The target is a DUF86 domain-containing protein, or possibly one domain of it.

Target sequence: MDTTESILTSVKKLLGIDESYTHFDADLIMHINSVFSILGQMGVGPKKGFAISGADEKWSDFLEDDPGRLALVKSYMHLKVRLLFDLPTASSAVDAMNRQISEFEWRLFVAADNAAREGESQNG

Starting minibinder sequence: SSELKRQLELVREELEYVEATVDAIEAGEVGVEGGVKFLSFQLGRIRMELVRAIEEELRRRRAAQ

This is the structural model for those sequences.
């Protein structure tokens, strides 16, 4: 995963929105930031919280030097933003996405908890 | 209804993740404070999903009468 790519640009690409088409940027930023708030509740990301204001913020600004966890975050962000921004009409599609969301949340929580506990043991 | 059954099956699957979280706390695989906070997050979403599923079912039953 390219951790230096813009968060907003990444999400637009995943939704099939051209980078130069800025009509939805304000709505997307609001949804992206609500997902960063949820990630913060799970212990993922900076302790003070994280938000974007435009196209300048990069995935590495959220989690430094952790492309494996950032790939999970990016996939989770895509699923959550898609449901918020462009809700599928088929119930089965929404169900499949919600199942993936639950799995990613569990994996993200475990990874973040393990990373925090490793930091605590190093303080000994 | 088939819609309620489908929604309740999703809830069953989410409860499996709740059990996995409890097991991880008891096994010492995750921290107690972080694990309990995550349980609270998981249970809050399940509660909202159950309320929505029940309200939709009652609405469907009224419409069928």
């Amino acid at each position: 995963m390219d951790t230096t790519e813009s968060i907003l640009t990444s999400v637009k690409k995943l939704l099939g929105i051209d980078e130069s088409y800025t009509h939805f940027d304000a709505d997307l930023i609001m949804h992206i930031n609500s997902v960063f708030s949820i990630l913060g509740q799970m212990g993922v990301g900076p302790k003070k919280g994280f938000a974007i204001s435009g196209a300048d913020e990069k995935w590495s600004d959220f989690l430094e030097d952790d492309p494996g966890r950032l790939a999970l975050v990016k996939s989770y962000m895509h699923l959550k933003v898609r449901l918020l921004f462009d809700l599928p009409t088929a119930s089965s599609a929404v169900d499949a996405m919600n199942r993936q969301i639950s799995e990613f949340e569990w994996r993200l929580f475990v990874a973040a908890d393990n990373a925090a506990r490793e930091g605590e043991s190093q303080n000994g | 209804s088939s819609e309620l059954k489908r929604q309740l099956e999703l809830v069953r699957e989410e409860l499996e993740y709740v059990e996995a979280t409890v097991d991880a706390i008891e096994a010492g695989e995750v921290g107690v404070e972080g694990g309990v906070k995550f349980l609270s997050f998981q249970l809050g979403r399940i509660r909202m999903e159950l309320v929505r599923a029940i309200e939709e079912e009652l609405r469907r039953r009224r419409a069928a009468q």

The structures and binding effects described here may be plausible, but all are computed and none is measured.

What happens if the binder takes E29->D/F38->R, in its loop and second helix? The variant is expected to be a much weaker binder, with no reliable placement on the target. Before, E29 made a backbone hydrogen bond to the target's R117, and F38 lay against its M42, E105, W106 and F109. A charged arginine probably suits that largely nonpolar patch poorly, though this step cannot separate the two substitutions.

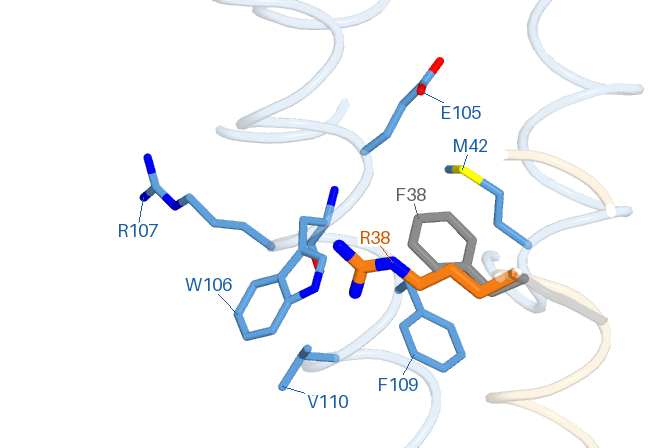
F38->R with the variant overlaid on the earlier pose, showing the old side chain in gray, the new in orange, and target residues including M42, E105, W106 and F109 in blue. Throughout, dashed lines are the polar contacts of just the one model drawn; the text counts only contacts that most of the models share.

What about E14->R/G34->S, one in each helix? This pair is predicted to improve binding. E14 only grazed the target's S102, whereas R14 hydrogen-bonds to it. G34 hardly reached the target's F109 and D113, whereas S34 rests against D113 and hydrogen-bonds to it. Elsewhere, the binder's L10 leaves D95 and R99, and its R45 loses a hydrogen bond to S102. Either new donor could account for the gain. The variant becomes the parent sequence, on which further steps build.

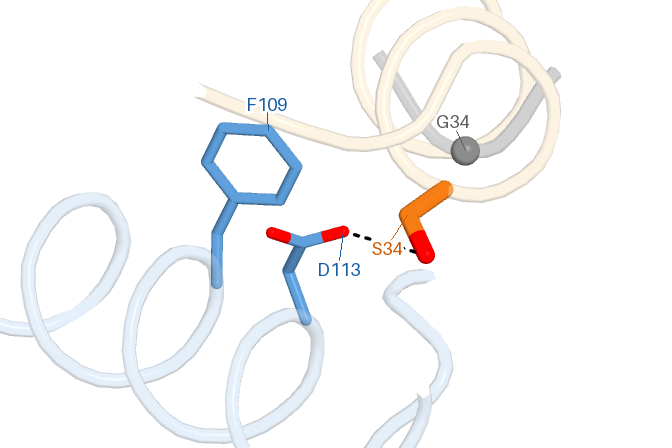
G34->S beside the target's F109 and D113.

How does G28->A/S34->A fare? The calculation strongly disfavors it and finds no dependable pose. Alanine removes the hydroxyl that bonded to the target's D113, but the starting design docked without that hydroxyl. G28, in the loop, only brushed the target's R117 and may instead supply a backbone shape that alanine adopts poorly. Either substitution could be responsible.

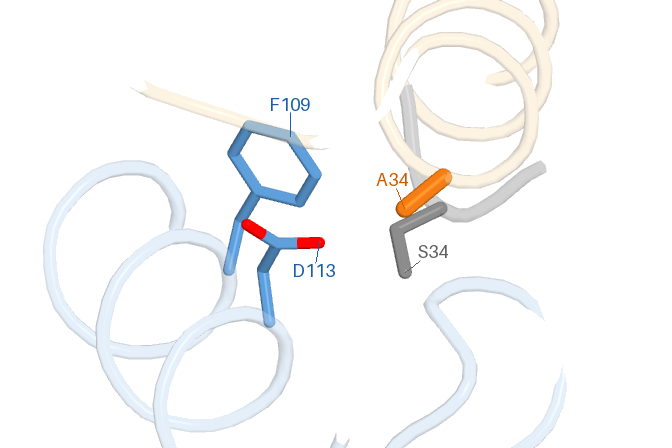
S34->A with the target's F109 and D113.

What follows from G31->S/R45->P, in the loop and second helix? Binding is predicted to be severely impaired. S31 keeps the backbone hydrogen bond to the target's D113 and adds another through its side chain. However, R45's salt bridge to the target's E105 disappears, and P45 makes no lasting contact. Proline also disrupts helical hydrogen bonding, making it the likelier culprit, although it is not tested alone. The binder's R14 picks up a salt bridge to E105, evidently without rescuing the design.

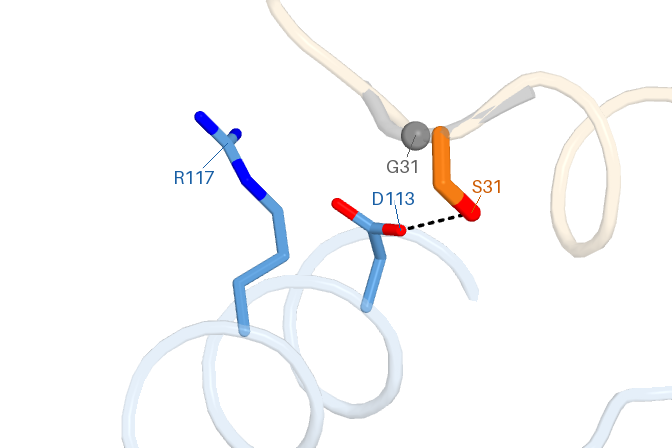
G31->S near the target's D113 and R117.

What does R6->L/F38->I do, with one substitution in each helix? A far weaker binder is expected, and its position on the target is uncertain. Leucine cannot reproduce R6's salt bridge to the target's D95, and isoleucine lacks the ring that F38 laid against M42, E105, W106 and F109. This step alone cannot say which loss matters more.

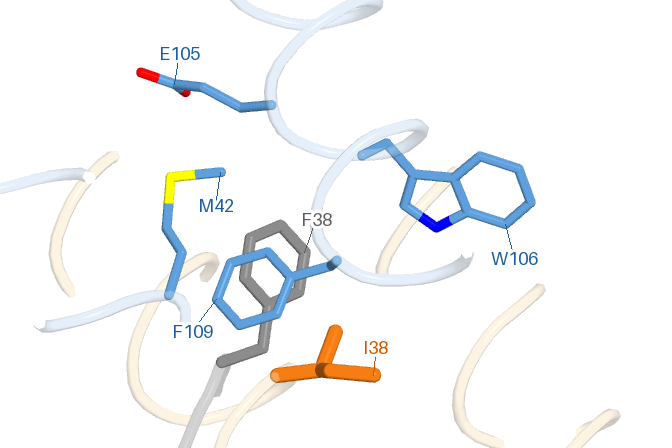
F38->I among the target's M42, E105, W106 and F109.

How does the first helix respond to E13->A? The substitution is predicted to impair binding. E13 both lay against the target's R99 and formed a salt bridge with it, while A13 has no steady partner. Alanine is good for helices, but it seems too short here to offer either a surface or a complementary charge.

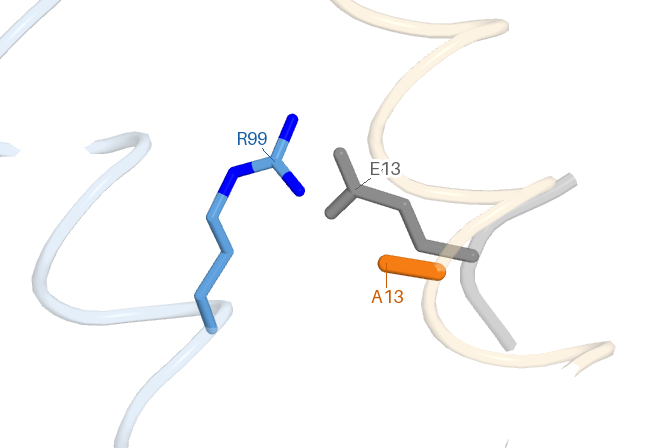
E13->A next to the target's R99.

And F38->I on its own? It is heavily disfavored by the calculation, again with no credible pose. This substitution is therefore enough to cause a large predicted loss without R6->L. Isoleucine is nonpolar, but it is smaller than phenylalanine and branches close to the backbone, so it probably cannot cover the target's surface around M42, W106 and F109.

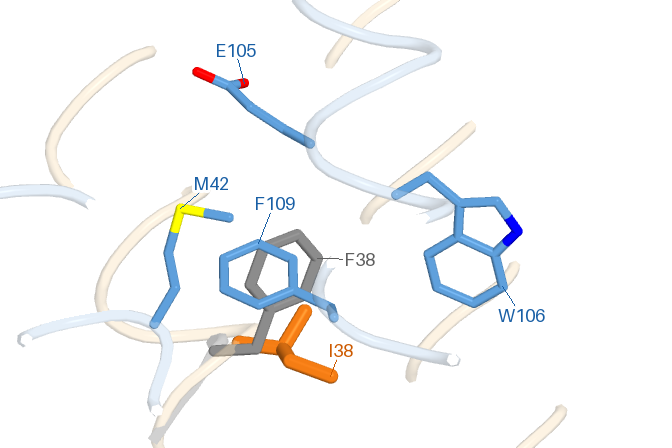
The single substitution F38->I, with the target's M42, E105, W106 and F109.

What if the substitution is F38->L? This too is expected to be a much weaker binder, with no well-defined complex. Leucine sits comfortably in helices, so isoleucine's branching is unlikely to be the whole story. Arginine, isoleucine and leucine all lack the broad aromatic face that the patch around the target's W106 and F109 appears to need.

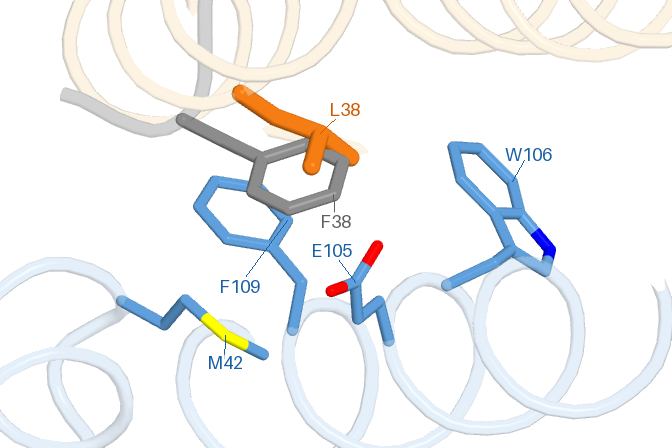
F38->L facing the target's M42, E105, W106 and F109.

What comes of R6->Q/R14->Q, both in the first helix? Together they are predicted to impair binding greatly. Q6 gives up the salt bridge to the target's D95 and only skims R99, while Q14 loses the hydrogen bond to S102. The binder's R52 now pairs with D95, but apparently does not compensate. Glutamine is shorter than arginine and uncharged, which could matter at either position.

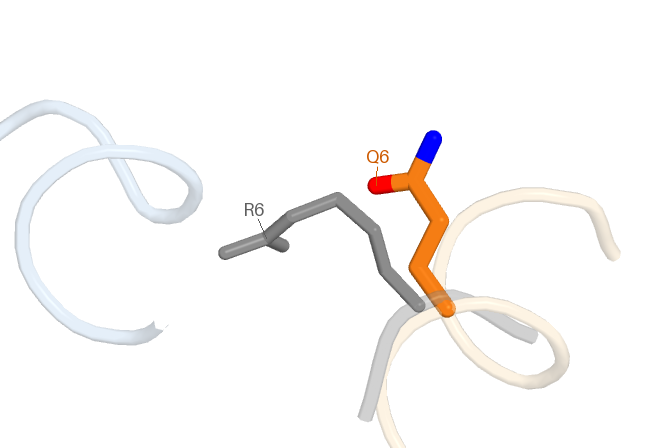
R6->Q with the old binder overlaid on the new pose, and no target residue near enough to draw.

Where does E13->Y lead? The variant is expected to be a stronger binder. The salt bridge to the target's R99 goes, but tyrosine lies against both R99 and S102, and the neighboring R14 gains a hydrogen bond to the target's N98 backbone. Taken with the alanine result, this suggests that covering the surface matters more here than carrying a negative charge. Y13 joins the parent sequence.

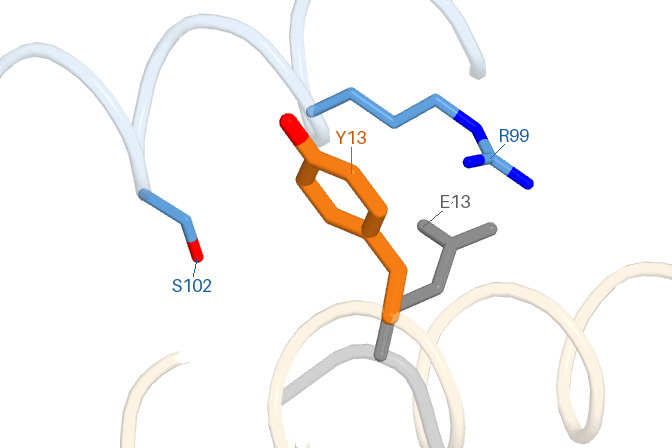
E13->Y alongside the target's R99 and S102.

What is the effect of V22->I in the first helix? The calculation is essentially indifferent to it. Neither side chain makes sustained contact with the target, and although the binder's A20 slips away from the target's W106, the predicted cost is negligible. The parent sequence keeps valine.

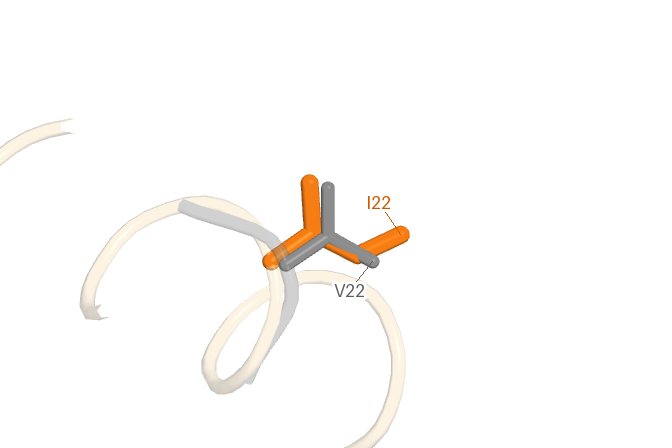
V22->I, with no target residue close enough to appear.

How does the design take R6->H? It is disfavored by the calculation. Histidine rests against the target's S91 and V94 but, being shorter and mostly neutral, does not replace the salt bridge to D95. The loss may spread along the interface, since the binder's R14 also releases N98 and S102, and its R45 releases E105.

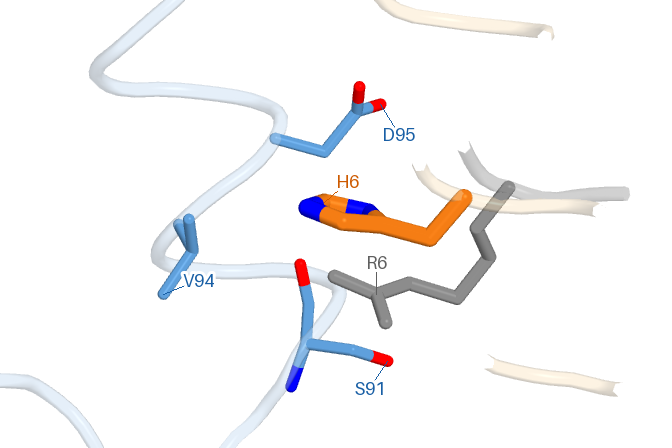
R6->H near the target's S91, V94 and D95.

What does Y17->K bring to the first helix? A large impairment of binding is predicted, and no trustworthy pose emerges. Y17 lay across the target's S102, E103 and W106. Lysine might in principle pair with E103, but its thin, flexible chain is probably a poor replacement for a ring against tryptophan.

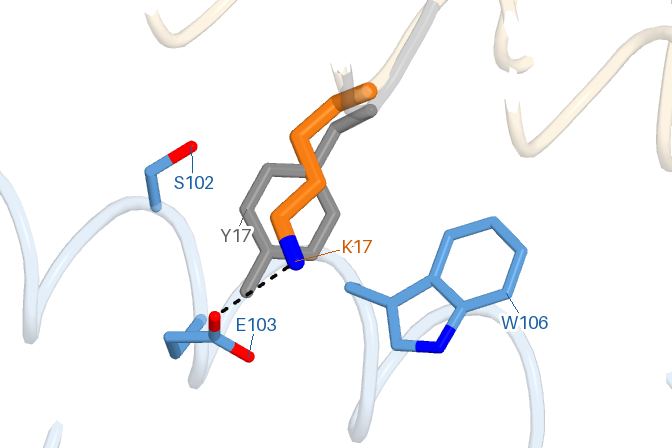
Y17->K with the target's S102, E103 and W106.

What about R6->Q by itself? The result is expected to be a weaker binder. Glutamine hydrogen-bonds to the target's S91 in place of the salt bridge to D95, apparently an unequal trade. The penalty is milder than for R6->Q/R14->Q, which hints that R14 contributes too, although the parent sequence has changed in between.

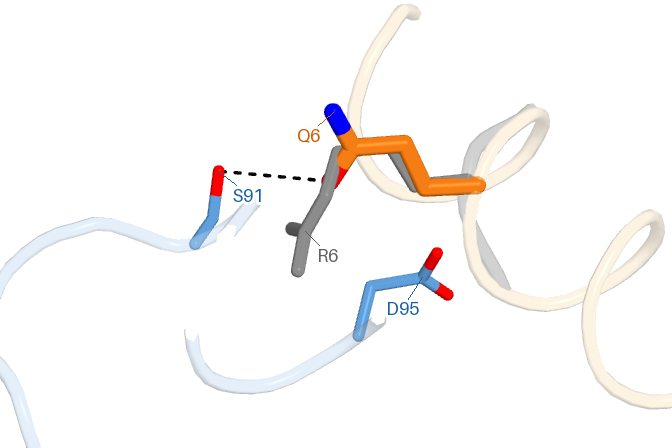
R6->Q beside the target's S91 and D95.

How does V11->I, in the first helix, compare? The calculation favors it. Neither valine nor isoleucine holds any steady contact with the target, so the contacts do not explain the gain. Better packing within the binder is possible, but that is conjecture. I11 is carried into the parent sequence.

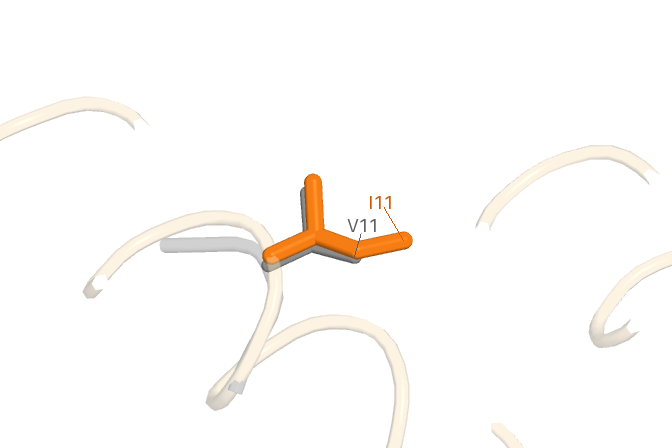
V11->I, with no target residue within drawing range.

What does R6->H do with I11 in place? It is again predicted to impair binding. This time histidine touches the target's S91 and D95 and even hydrogen-bonds to D95, but the salt bridge is absent. The binder's R14 again leaves N98 and S102, and now pairs with E105 as R45 lets go of it. Every replacement tried at position 6 removes a long, positively charged side chain, which seems to be what D95 prefers. R6 stays.

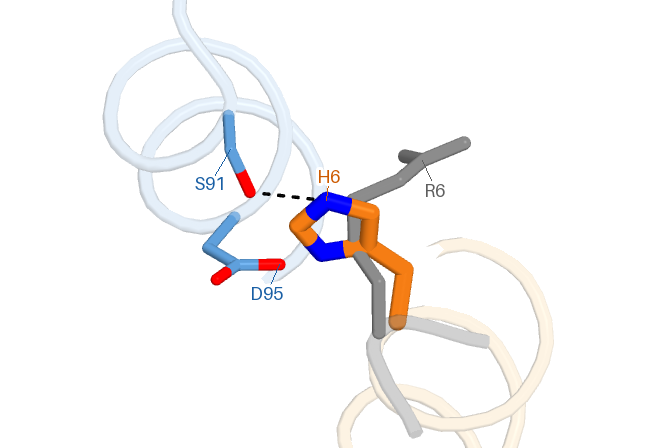
R6->H with the old binder overlaid on the new pose, showing the target's S91 and D95.

The best design overall carries V11->I/E13->Y/E14->R/G34->S. It is expected to be a much stronger binder than the starting design, and its interface is modelled with confidence.

Final sequence: SSELKRQLELIRYRLEYVEATVDAIEAGEVGVESGVKFLSFQLGRIRMELVRAIEEELRRRRAAQ

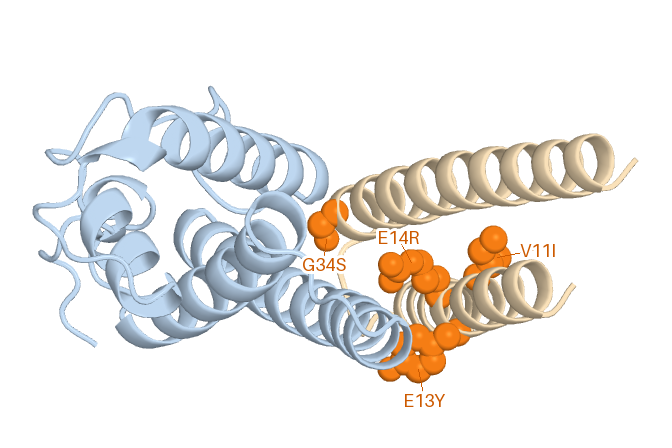
The whole final complex, with the target in pale blue, the binder in pale orange, and side chains that differ from the start as orange spheres.

What, then, does this target want from a binder? The predictions favor aromatic rings at the center of the interface: F38 against the target's M42, E105, W106 and F109, and Y17 against S102, E103 and W106. They also prefer tyrosine at binder position 13, covering R99 and S102. The binder's F41 lies against I38, M42 and E105, but is never varied.

Around these rings, the predictions favor long positive side chains, most clearly R6 opposite the target's D95. Support is less direct for R45 with E105, R14 with N98 and S102, and the small donor S34 with D113, because each is changed only alongside another position. The binder's loop adds backbone hydrogen bonds from E29 to R117 and from G31 to D113. Away from the contacts, isoleucine is preferred at position 11 and makes little difference at 22.

The predictions argue against giving up the rings at 17 and 38, even for an aliphatic side chain at 38, against shrinking position 13 to alanine, and against trading R6 for a neutral hydrogen-bonding residue. Proline at 45 and the replacement of loop glycines also call for caution, though the evidence comes only from paired substitutions.